# Shaping a minibinder against TsaE

The starting design is a 73-residue minibinder that lays three helices against its target, the bacterial tRNA threonylcarbamoyladenosine biosynthesis protein TsaE.

Target sequence: MNKIYLENDESTNKLGALISEKLKEIKKSAIEIHLEGDLGAGKTFLTRSIISNSGWNGLVKSPTYTLCEEYDLGDVIFLHIDLYRTDEPEDIHIFDLDRKTHLKKIIIIEWPQKLAVKRNFDLKISFEHFDDGRKVSINDNDKLFSSLIKHYE

Starting binder sequence: GVSKEELKKRLKAFDKELRKIRRKFRKLAEGLSDEEQRKLVEAYLEVVYETHEGFFGPVGITEEQLEILEKAQ

Predicted structure:
């Protein structure tokens, strides 16, 4: 279990950029990221940073009401899911998360504890409020993201 | 401006409408081709955004307003 401190939005954006770089290197056809933490902890900001740094030039909308927003970059598609407001976890079936496609798929789930059926993840990031910033715990299930901590030392 | 109590009422009604929309689209999502699935998601998002605008106007409810209302419960 690796932990880092994110002082502000700039340091959170730096983490997002590093994750984006690593996502380009990983050869899996589907990569799933789980984000945990309370409201306002930084989950959505980090997601926007990852997507923007991956090449998306448009608005990155919050999926709070939609459950899922899609970002098709041509060679990769991002699915940003926020389960905070869902009462019916099966609603994610609208988006068919496990469908095999010709695109590399990056699935980012906020509030993954709301899932009715556990899903495997490649990366889990847990935000805690700490002083003026955030303490972030990183669980890198297959060590695909093992270099992240070193950039914050 | 809209009062805090009116906003809470609108949010509750909006959430009820969202559940109806999601149930309908969940049923429609069965057995689709890749192209049909992507078109379904596009239609779903359009309906949700139009419904949100109908309840809250063109600007809609902000994430900050939503957090305030959620914490006040």
């Amino acid at each position: 279990m690796n932990k880092i401190y994110l002082e502000n939005d700039e340091s959170t954006n730096k983490l997002g950029a590093l994750i984006s770089e690593k996502l380009k290197e990983i050869k899996k056809s589907a990569i799933e990221i789980h984000l945990e933490g309370d409201l306002g902890a930084g989950k959505t900001f980090l997601t926007r940073s990852i997507i923007s740094n991956s090449g998306w030039n448009g608005l990155v909308k919050s999926p709070t009401y939609t459950l899922c927003e899609e970002y098709d970059l041509g060679d990769v598609i991002f699915l940003h899911i926020d389960l905070y407001r869902t009462d019916e976890p099966e609603d994610i079936h609208i988006f068919d998360l496990d469908r095999k496609t010709h695109l590399k798929k990056i699935i980012i789930i906020e509030w993954p504890q709301k899932l009715a059926v556990k899903r495997n993840f490649d990366l889990k990031i847990s935000f805690e409020h700490f002083d003026d910033g955030r303490k972030v715990s990183i669980n890198d299930n297959d060590k695909l993201f093992s270099s992240l901590i070193k950039h914050y030392e | 401006g809209v009062s805090k109590e009116e906003l809470k009422k609108r949010l509750k009604a909006f959430d009820k409408e969202l559940r109806k929309i999601r149930r309908k689209f969940r049923k429609l999502a069965e057995g689709l081709s890749d192209e049909e699935q992507r078109k379904l998601v596009e239609a779903y998002l359009e309906v949700v955004y139009e419904t949100h605008e109908g309840f809250f106007g063109p600007v809609g409810i902000t994430e900050e307003q939503l957090e305030i209302l959620e914490k006040a419960q």

Helix 1 pairs the binder's D15, R19, R23 and R26 with opposite charges on the target's R85, D87, E88 and D91. Helix 2 covers target T66, I94 and F95, while helix 3 reaches target R48, S62 and Y84. All three helices touch target Y65.

Every structure and outcome here reflects a computed view of the interface, not a laboratory measurement. Changes are always in the binder, and each mutant is built from and compared with the running best, initially the starting design.

## 1. Position 34

What happens with D to W at position 34, in a loop?

The change is predicted to be neutral, and the starting design remains the running best. The aspartate's salt bridge with target R99 gives way to tryptophan packing against R99 and T101, perhaps an even trade.

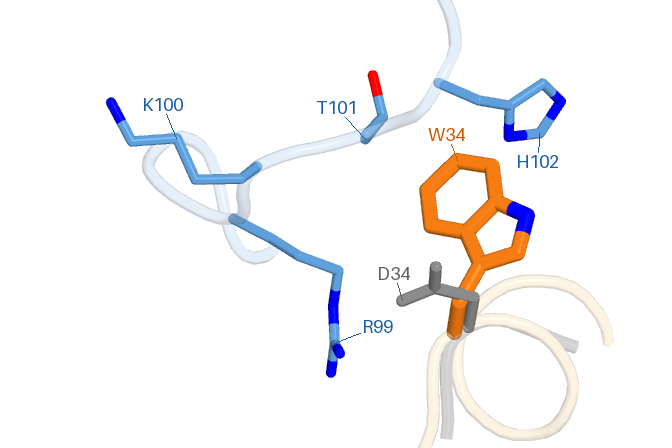
D to W at position 34, with the old side chain gray, the new one orange and target R99, K100, T101 and H102 blue. The close-ups each come from a single predicted structure, whose polar contacts are dashed; only those that persist from model to model count as bonds in the text.

## 2. Positions 22, 25, 26 and 44

What follows from R to A at position 22, F to Y at 25, R to I at 26 and Y to I at 44?

Predicted affinity falls sharply, and the mutant cannot be placed reliably on the target. Originally, binder R22 and Y44 hydrogen-bond to the backbone of target Y65 and T66, binder F25 rests on target I94, and binder R26 pairs with target E88 and D91. Losing several polar anchors may explain the fall, but no change is isolated.

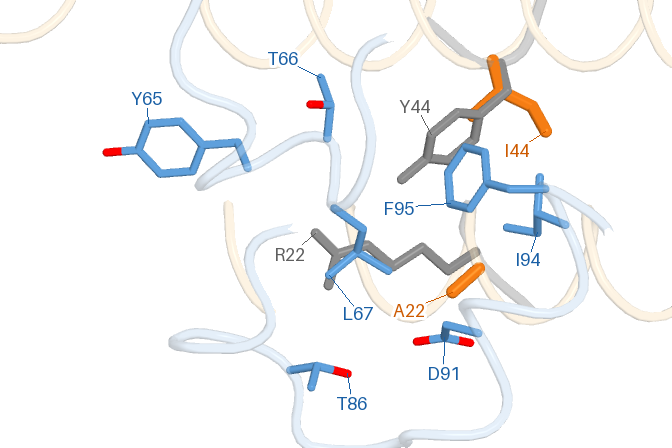
R to A at position 22 and Y to I at 44, overlaid on the earlier pose near target Y65, T66 and I94.

## 3. Positions 37 and 67

How does the binder respond to Q to L at position 37 and E to Q at 67?

The predicted effect is negative. In helix 2, leucine lies against target D96 and R99 but cannot make glutamine's hydrogen bond to the target I94 backbone. Position 67, in helix 3, only grazes the target either way, so the lost bond is the likelier cause.

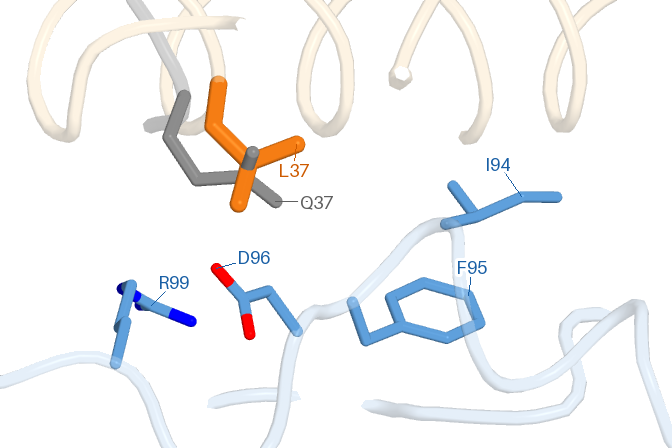
Q to L at position 37, beside target I94, D96 and R99.

## 4. Positions 23 and 26

What do R to L at position 23 and R to E at 26 do in helix 1?

They are computed to be strongly unfavorable, leaving no dependable binding arrangement. Both arginines form salt bridges with target E88, and binder R26 also pairs with target D91. Leucine removes a positive charge, and glutamate probably adds repulsion from this acidic patch.

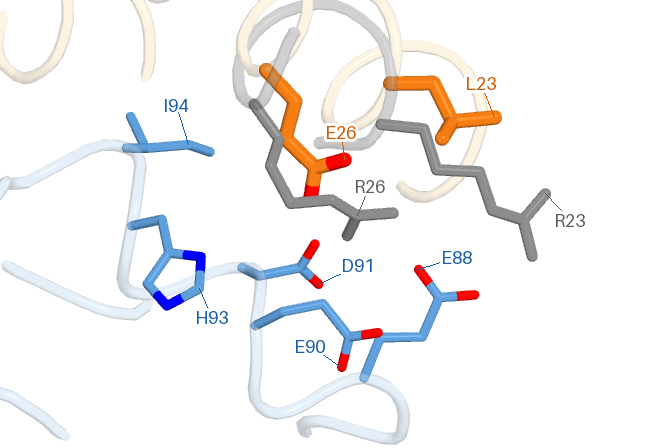
R to L at position 23 and R to E at 26, overlaid on the earlier pose near target E88, E90 and D91.

## 5. Positions 22 and 70

What about R to G at position 22 with E to R at 70?

The pair is predicted to be highly deleterious, and the mutant's placement is uncertain. Glycine removes the side chain that reaches the target Y65 backbone and may loosen helix 1. Binder E70 pairs with target R85, which an arginine would probably repel. Either change could be responsible.

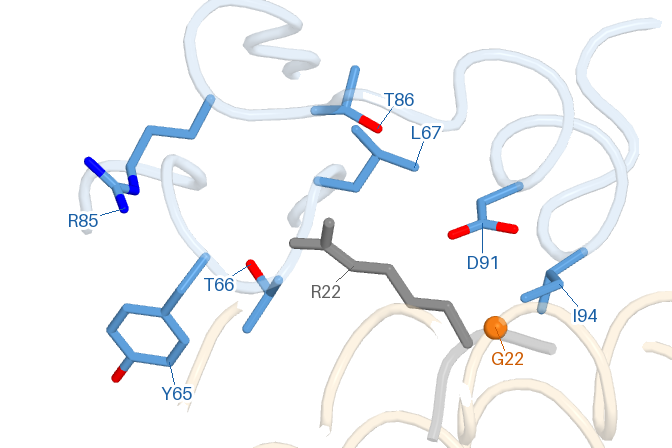
R to G at position 22, near target Y65, L67 and D91.

## 6. Positions 11, 18, 44 and 52

How does a mutant fare with L to A at position 11, L to V at 18, Y to H at 44 and H to Y at 52?

Predicted affinity falls steeply, and no trustworthy complex emerges. Beforehand, binder L11 touches target R85, binder L18 and H52 meet target Y65, and binder Y44 spans target T66, I94 and F95. Resizing these side chains together plausibly spoils the fit.

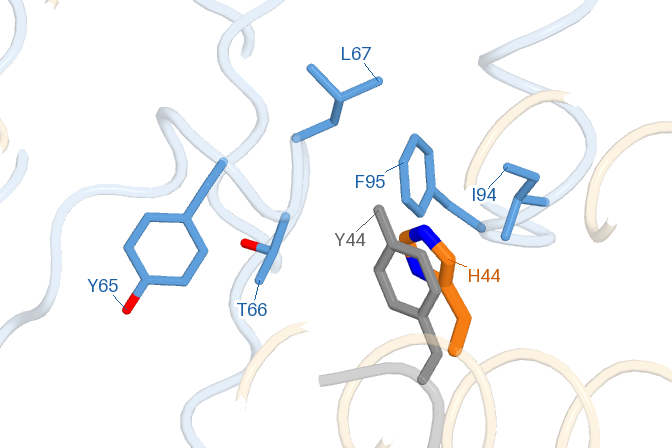
Y to H at position 44, facing target T66, I94 and F95.

## 7. Positions 34, 37, 45 and 70

What follows from D to G at position 34, Q to R at 37, L to K at 45 and E to D at 70?

The combination is predicted to be beneficial and becomes the running best. Binder R37 hydrogen-bonds to the target backbone at H93 as well as I94. Binder K45 preserves leucine's packing against target T66, while its charged tip reaches the target's C68 backbone and E69.

Binder D70 keeps the salt bridge with target R85 and hydrogen-bonds to target Y65 instead of Y84. Binder G34 gives up the bridge to target R99. The added polar contacts may outweigh that loss, though no single change can take the credit.

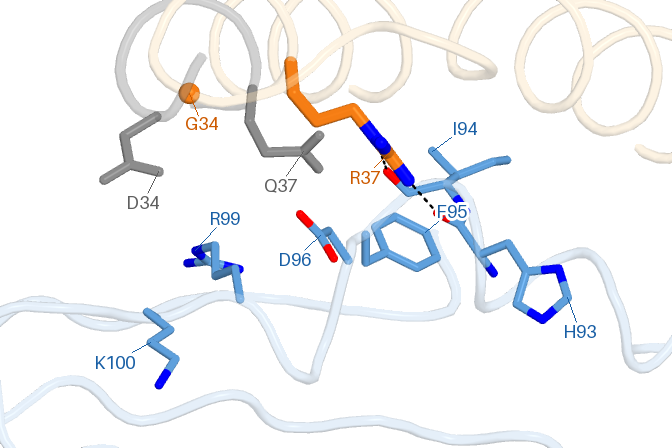
Q to R at position 37 and D to G at 34, near target H93, I94, D96 and R99.

## 8. Position 67

What does E to A at position 67 do in helix 3?

Predicted affinity holds about level, so glutamate stays. In the running best it hydrogen-bonds to target S62 and T64, whereas alanine makes no lasting contact. Those bonds may barely repay the cost of drawing a charge out of water.

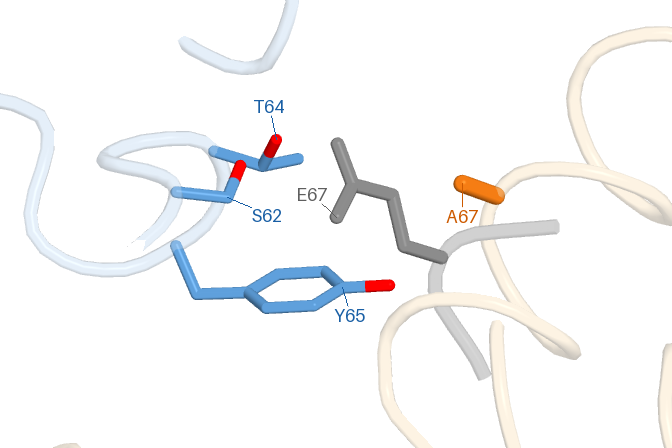
E to A at position 67, beside target S62, T64 and Y65.

## 9. Position 26

How does R to N at position 26 turn out?

It is computed to be unfavorable. Asparagine hydrogen-bonds to the backbone of target E90 and I94, but the salt bridges to target E88 and D91 disappear. This suggests that the acidic patch prefers a long, positive side chain to one that is merely polar.

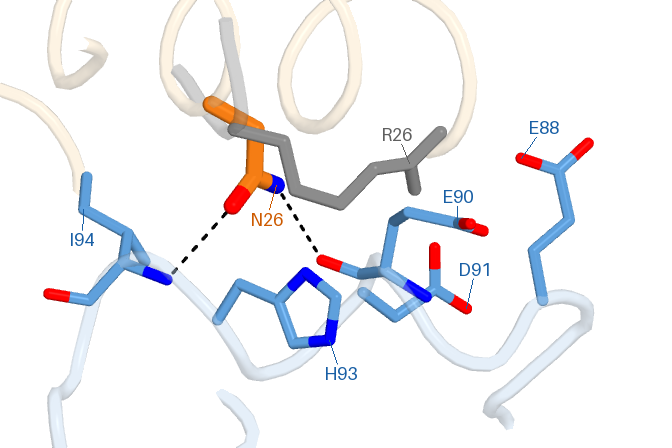
R to N at position 26, with target E88, E90, D91 and I94.

## 10. Position 25

What happens with F to Y at position 25 alone?

The change is predicted to be neutral and is not kept. Phenylalanine in helix 1 rests against target I94, while tyrosine only brushes it, so close packing here appears dispensable.

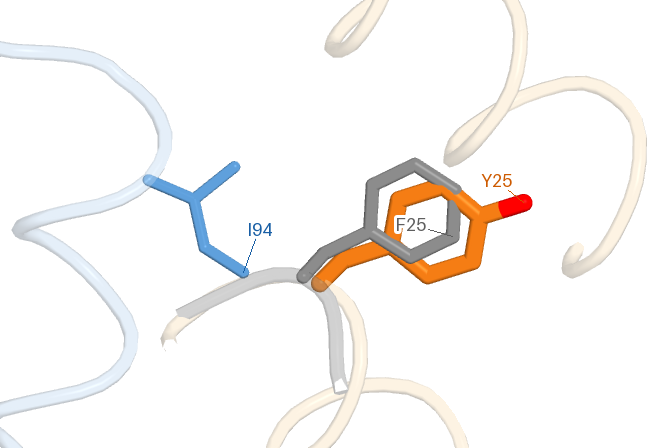
F to Y at position 25, next to target I94.

## 11. Position 71

What is the effect of K to F at position 71, in helix 3?

Predicted affinity is essentially unchanged, and lysine stays. It touches target L39 and Y84, hydrogen-bonds to target T64 and pairs with target D82, whereas phenylalanine merely skims L39. Binder E63 regains a salt bridge with target R48, but the contacts do not clearly explain this tolerance.

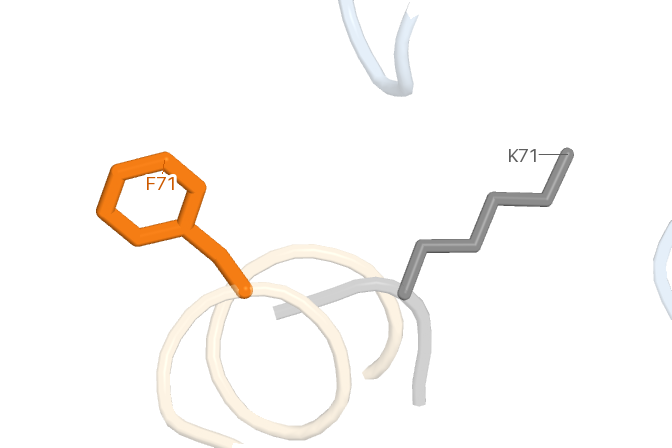
K to F at position 71, with the old binder overlaid on the new pose and no target residue close enough to draw.

## 12. Position 63

How does E to M at position 63, also in helix 3, fare?

Predicted affinity rises, making this mutant the running best. Both side chains lie against target Y65, and an uncharged one may suit that aromatic ring better. Nearby adjustments could also contribute: binder L66 gains a backbone hydrogen bond with target Y65, binder E67 pairs with target R48, and binder R22 reaches the target R85 backbone.

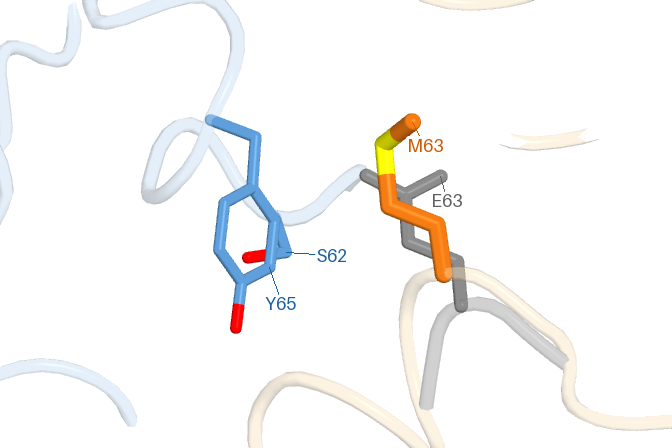
E to M at position 63, beside target S62 and Y65.

## 13. Positions 22, 23, 38 and 44

What comes of R to K at position 22, R to H at 23, R to Q at 38 and Y to E at 44?

The predicted effect is strongly negative. Binder K22 retains most of arginine's contacts, but positions 23 and 38 lose their salt bridges to target E88 and E70, respectively. Binder E44 loses tyrosine's hold on target T66 and scarcely reaches target I94 and F95. A charge probably suits that hydrophobic patch poorly, although its share of the loss is unknown.

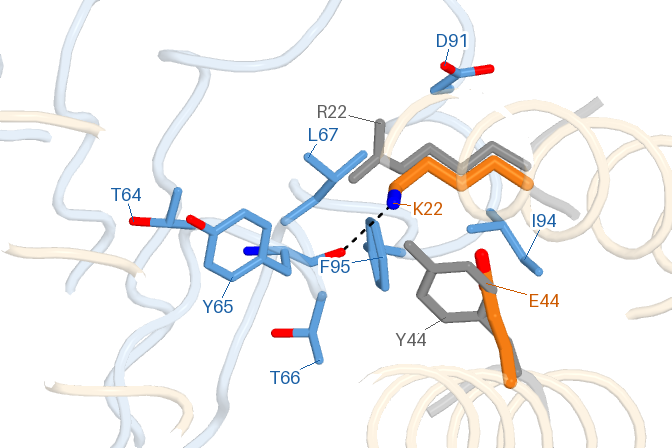
R to K at position 22 and Y to E at 44, near target Y65, T66, I94 and F95.

## 14. Positions 25 and 67

What do F to Y at position 25 and E to A at 67 do together?

They are computed to be favorable, and both enter the running best. Binder Y25 only grazes target I94. Binder A67 sits against target T64, giving up glutamate's bonds to target R48, S62 and T64 but also removing a negative charge near target D82.

Relief of that repulsion may help. Each change alone is neutral before binder M63 is introduced, however, so the gain could depend on either the pairing or the new background.

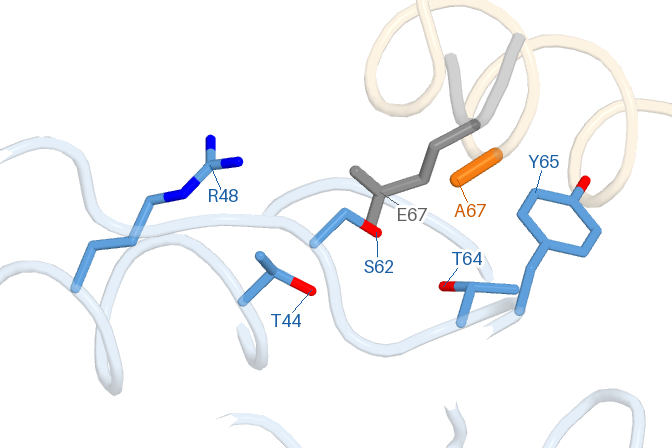
E to A at position 67, with target R48, S62 and T64.

## 15. Position 22

How does the binder respond to R to H at position 22?

The change is predicted to be deleterious. Histidine keeps the hydrogen bond to the target Y65 backbone and the packing against target L67 and D91, and adds a hydrogen bond to D91. It misses the target R85 backbone, though, suggesting that arginine's reach or steadier positive charge matters.

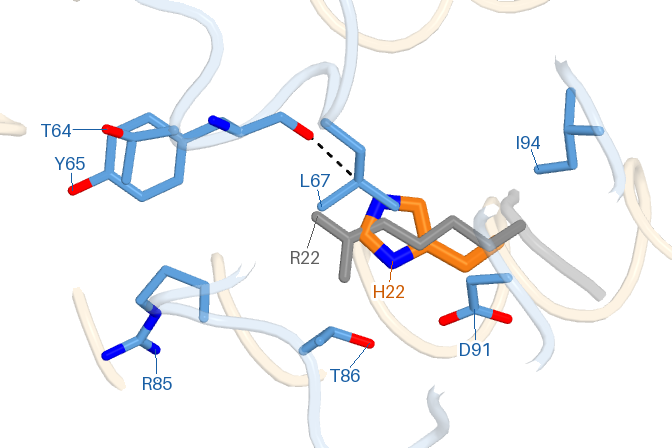
R to H at position 22, among target Y65, L67, R85 and D91.

## 16. Positions 44 and 67

What about Y to W at position 44 with A to T at 67?

Predicted affinity falls. Tryptophan keeps tyrosine's contacts with target T66 and F95 but loses I94, while threonine meets target S62 instead of T64. Binder R22 and L66 also lose their hydrogen bonds with target Y65. The larger ring may disturb the fit, but threonine could share the blame.

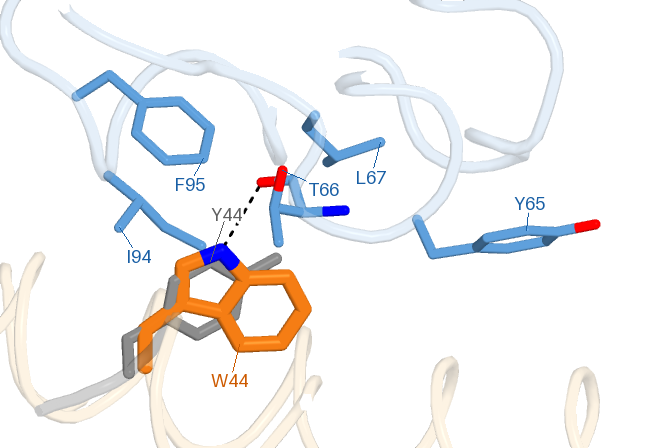
Y to W at position 44, facing target T66, I94 and F95.

## 17. Positions 45, 52, 63 and 67

What results from K to N at position 45, H to F at 52, M to E at 63 and A to E at 67?

The predicted effect is negative. Binder N45 no longer reaches the target C68 backbone, and binder E63 hardly meets target Y65. Binder F52 and E67 gain packing against Y65, and the latter hydrogen-bonds to target S62 and T64. These gains apparently cannot offset the lost contacts and the return of acidic residues to helix 3.

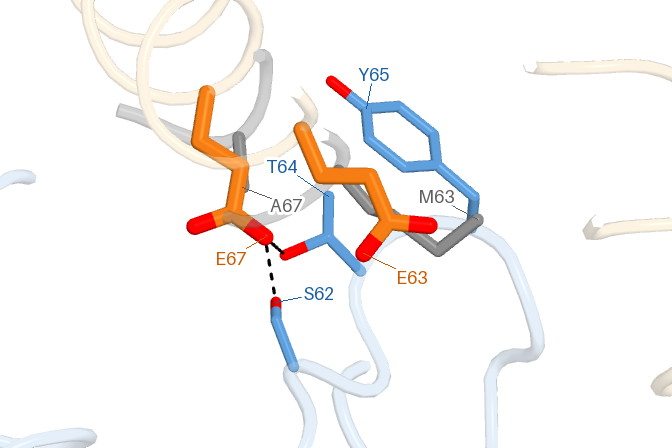
A to E at position 67 and M to E at 63, near target S62, T64 and Y65.

## 18. Position 63

What does M to I at position 63 do?

It is predicted to be neutral, so methionine stays. Isoleucine also rests against target Y65, which suggests that hydrophobic character matters more here than exact shape.

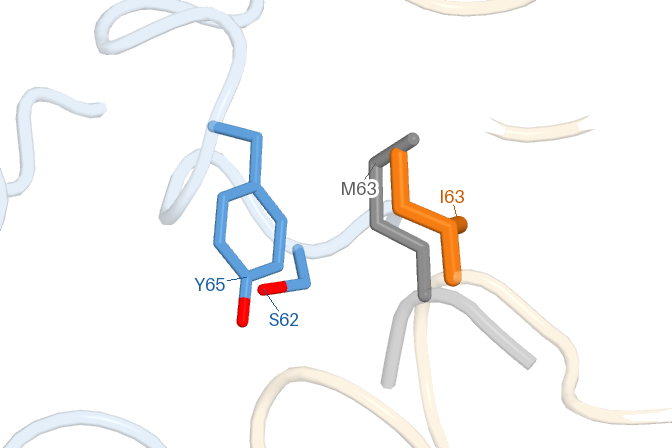
M to I at position 63, beside target S62 and Y65.

## The overall best design

Mutant 14 is the overall best, with predicted affinity far above that of the start. It carries F to Y at position 25, D to G at 34, Q to R at 37, L to K at 45, E to M at 63, E to A at 67 and E to D at 70.

Final binder sequence: GVSKEELKKRLKAFDKELRKIRRKYRKLAEGLSGEERRKLVEAYKEVVYETHEGFFGPVGITMEQLAILDKAQ

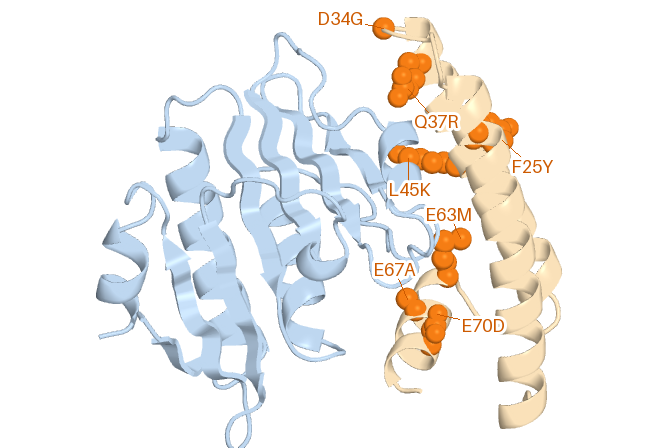
The whole final complex, with the target pale blue, the binder pale orange and side chains that differ from the start as orange spheres.

## What TsaE wants from a binder

The predictions favor long, positive side chains facing the target's acidic stretch from D87 to D91. The clearest evidence is for binder R22 and R26, where single replacements lower predicted affinity. Binder R19 and R23 supply further salt bridges.

They also favor a nonpolar surround for target Y65, provided by binder F14, L18, V48, L66 and either methionine or isoleucine at 63. Tyrosine at binder position 44 combines a hydrogen bond to the target T66 backbone with packing against target I94 and F95. Every mutant replacing it fares worse, though each carries other changes too.

Binder R37 and K45 reach the target backbone, and binder D70 pairs with target R85; these are favored as a group, along with G34. Alanine at binder position 67 is favored together with Y25 once M63 is present.

The predictions argue against stripping positive charge from helix 1, putting glutamate at position 63, or disturbing position 44 along with other interface residues. Extra hydrogen bonds alone do not ensure higher predicted affinity, so charge and packing need to be weighed with them.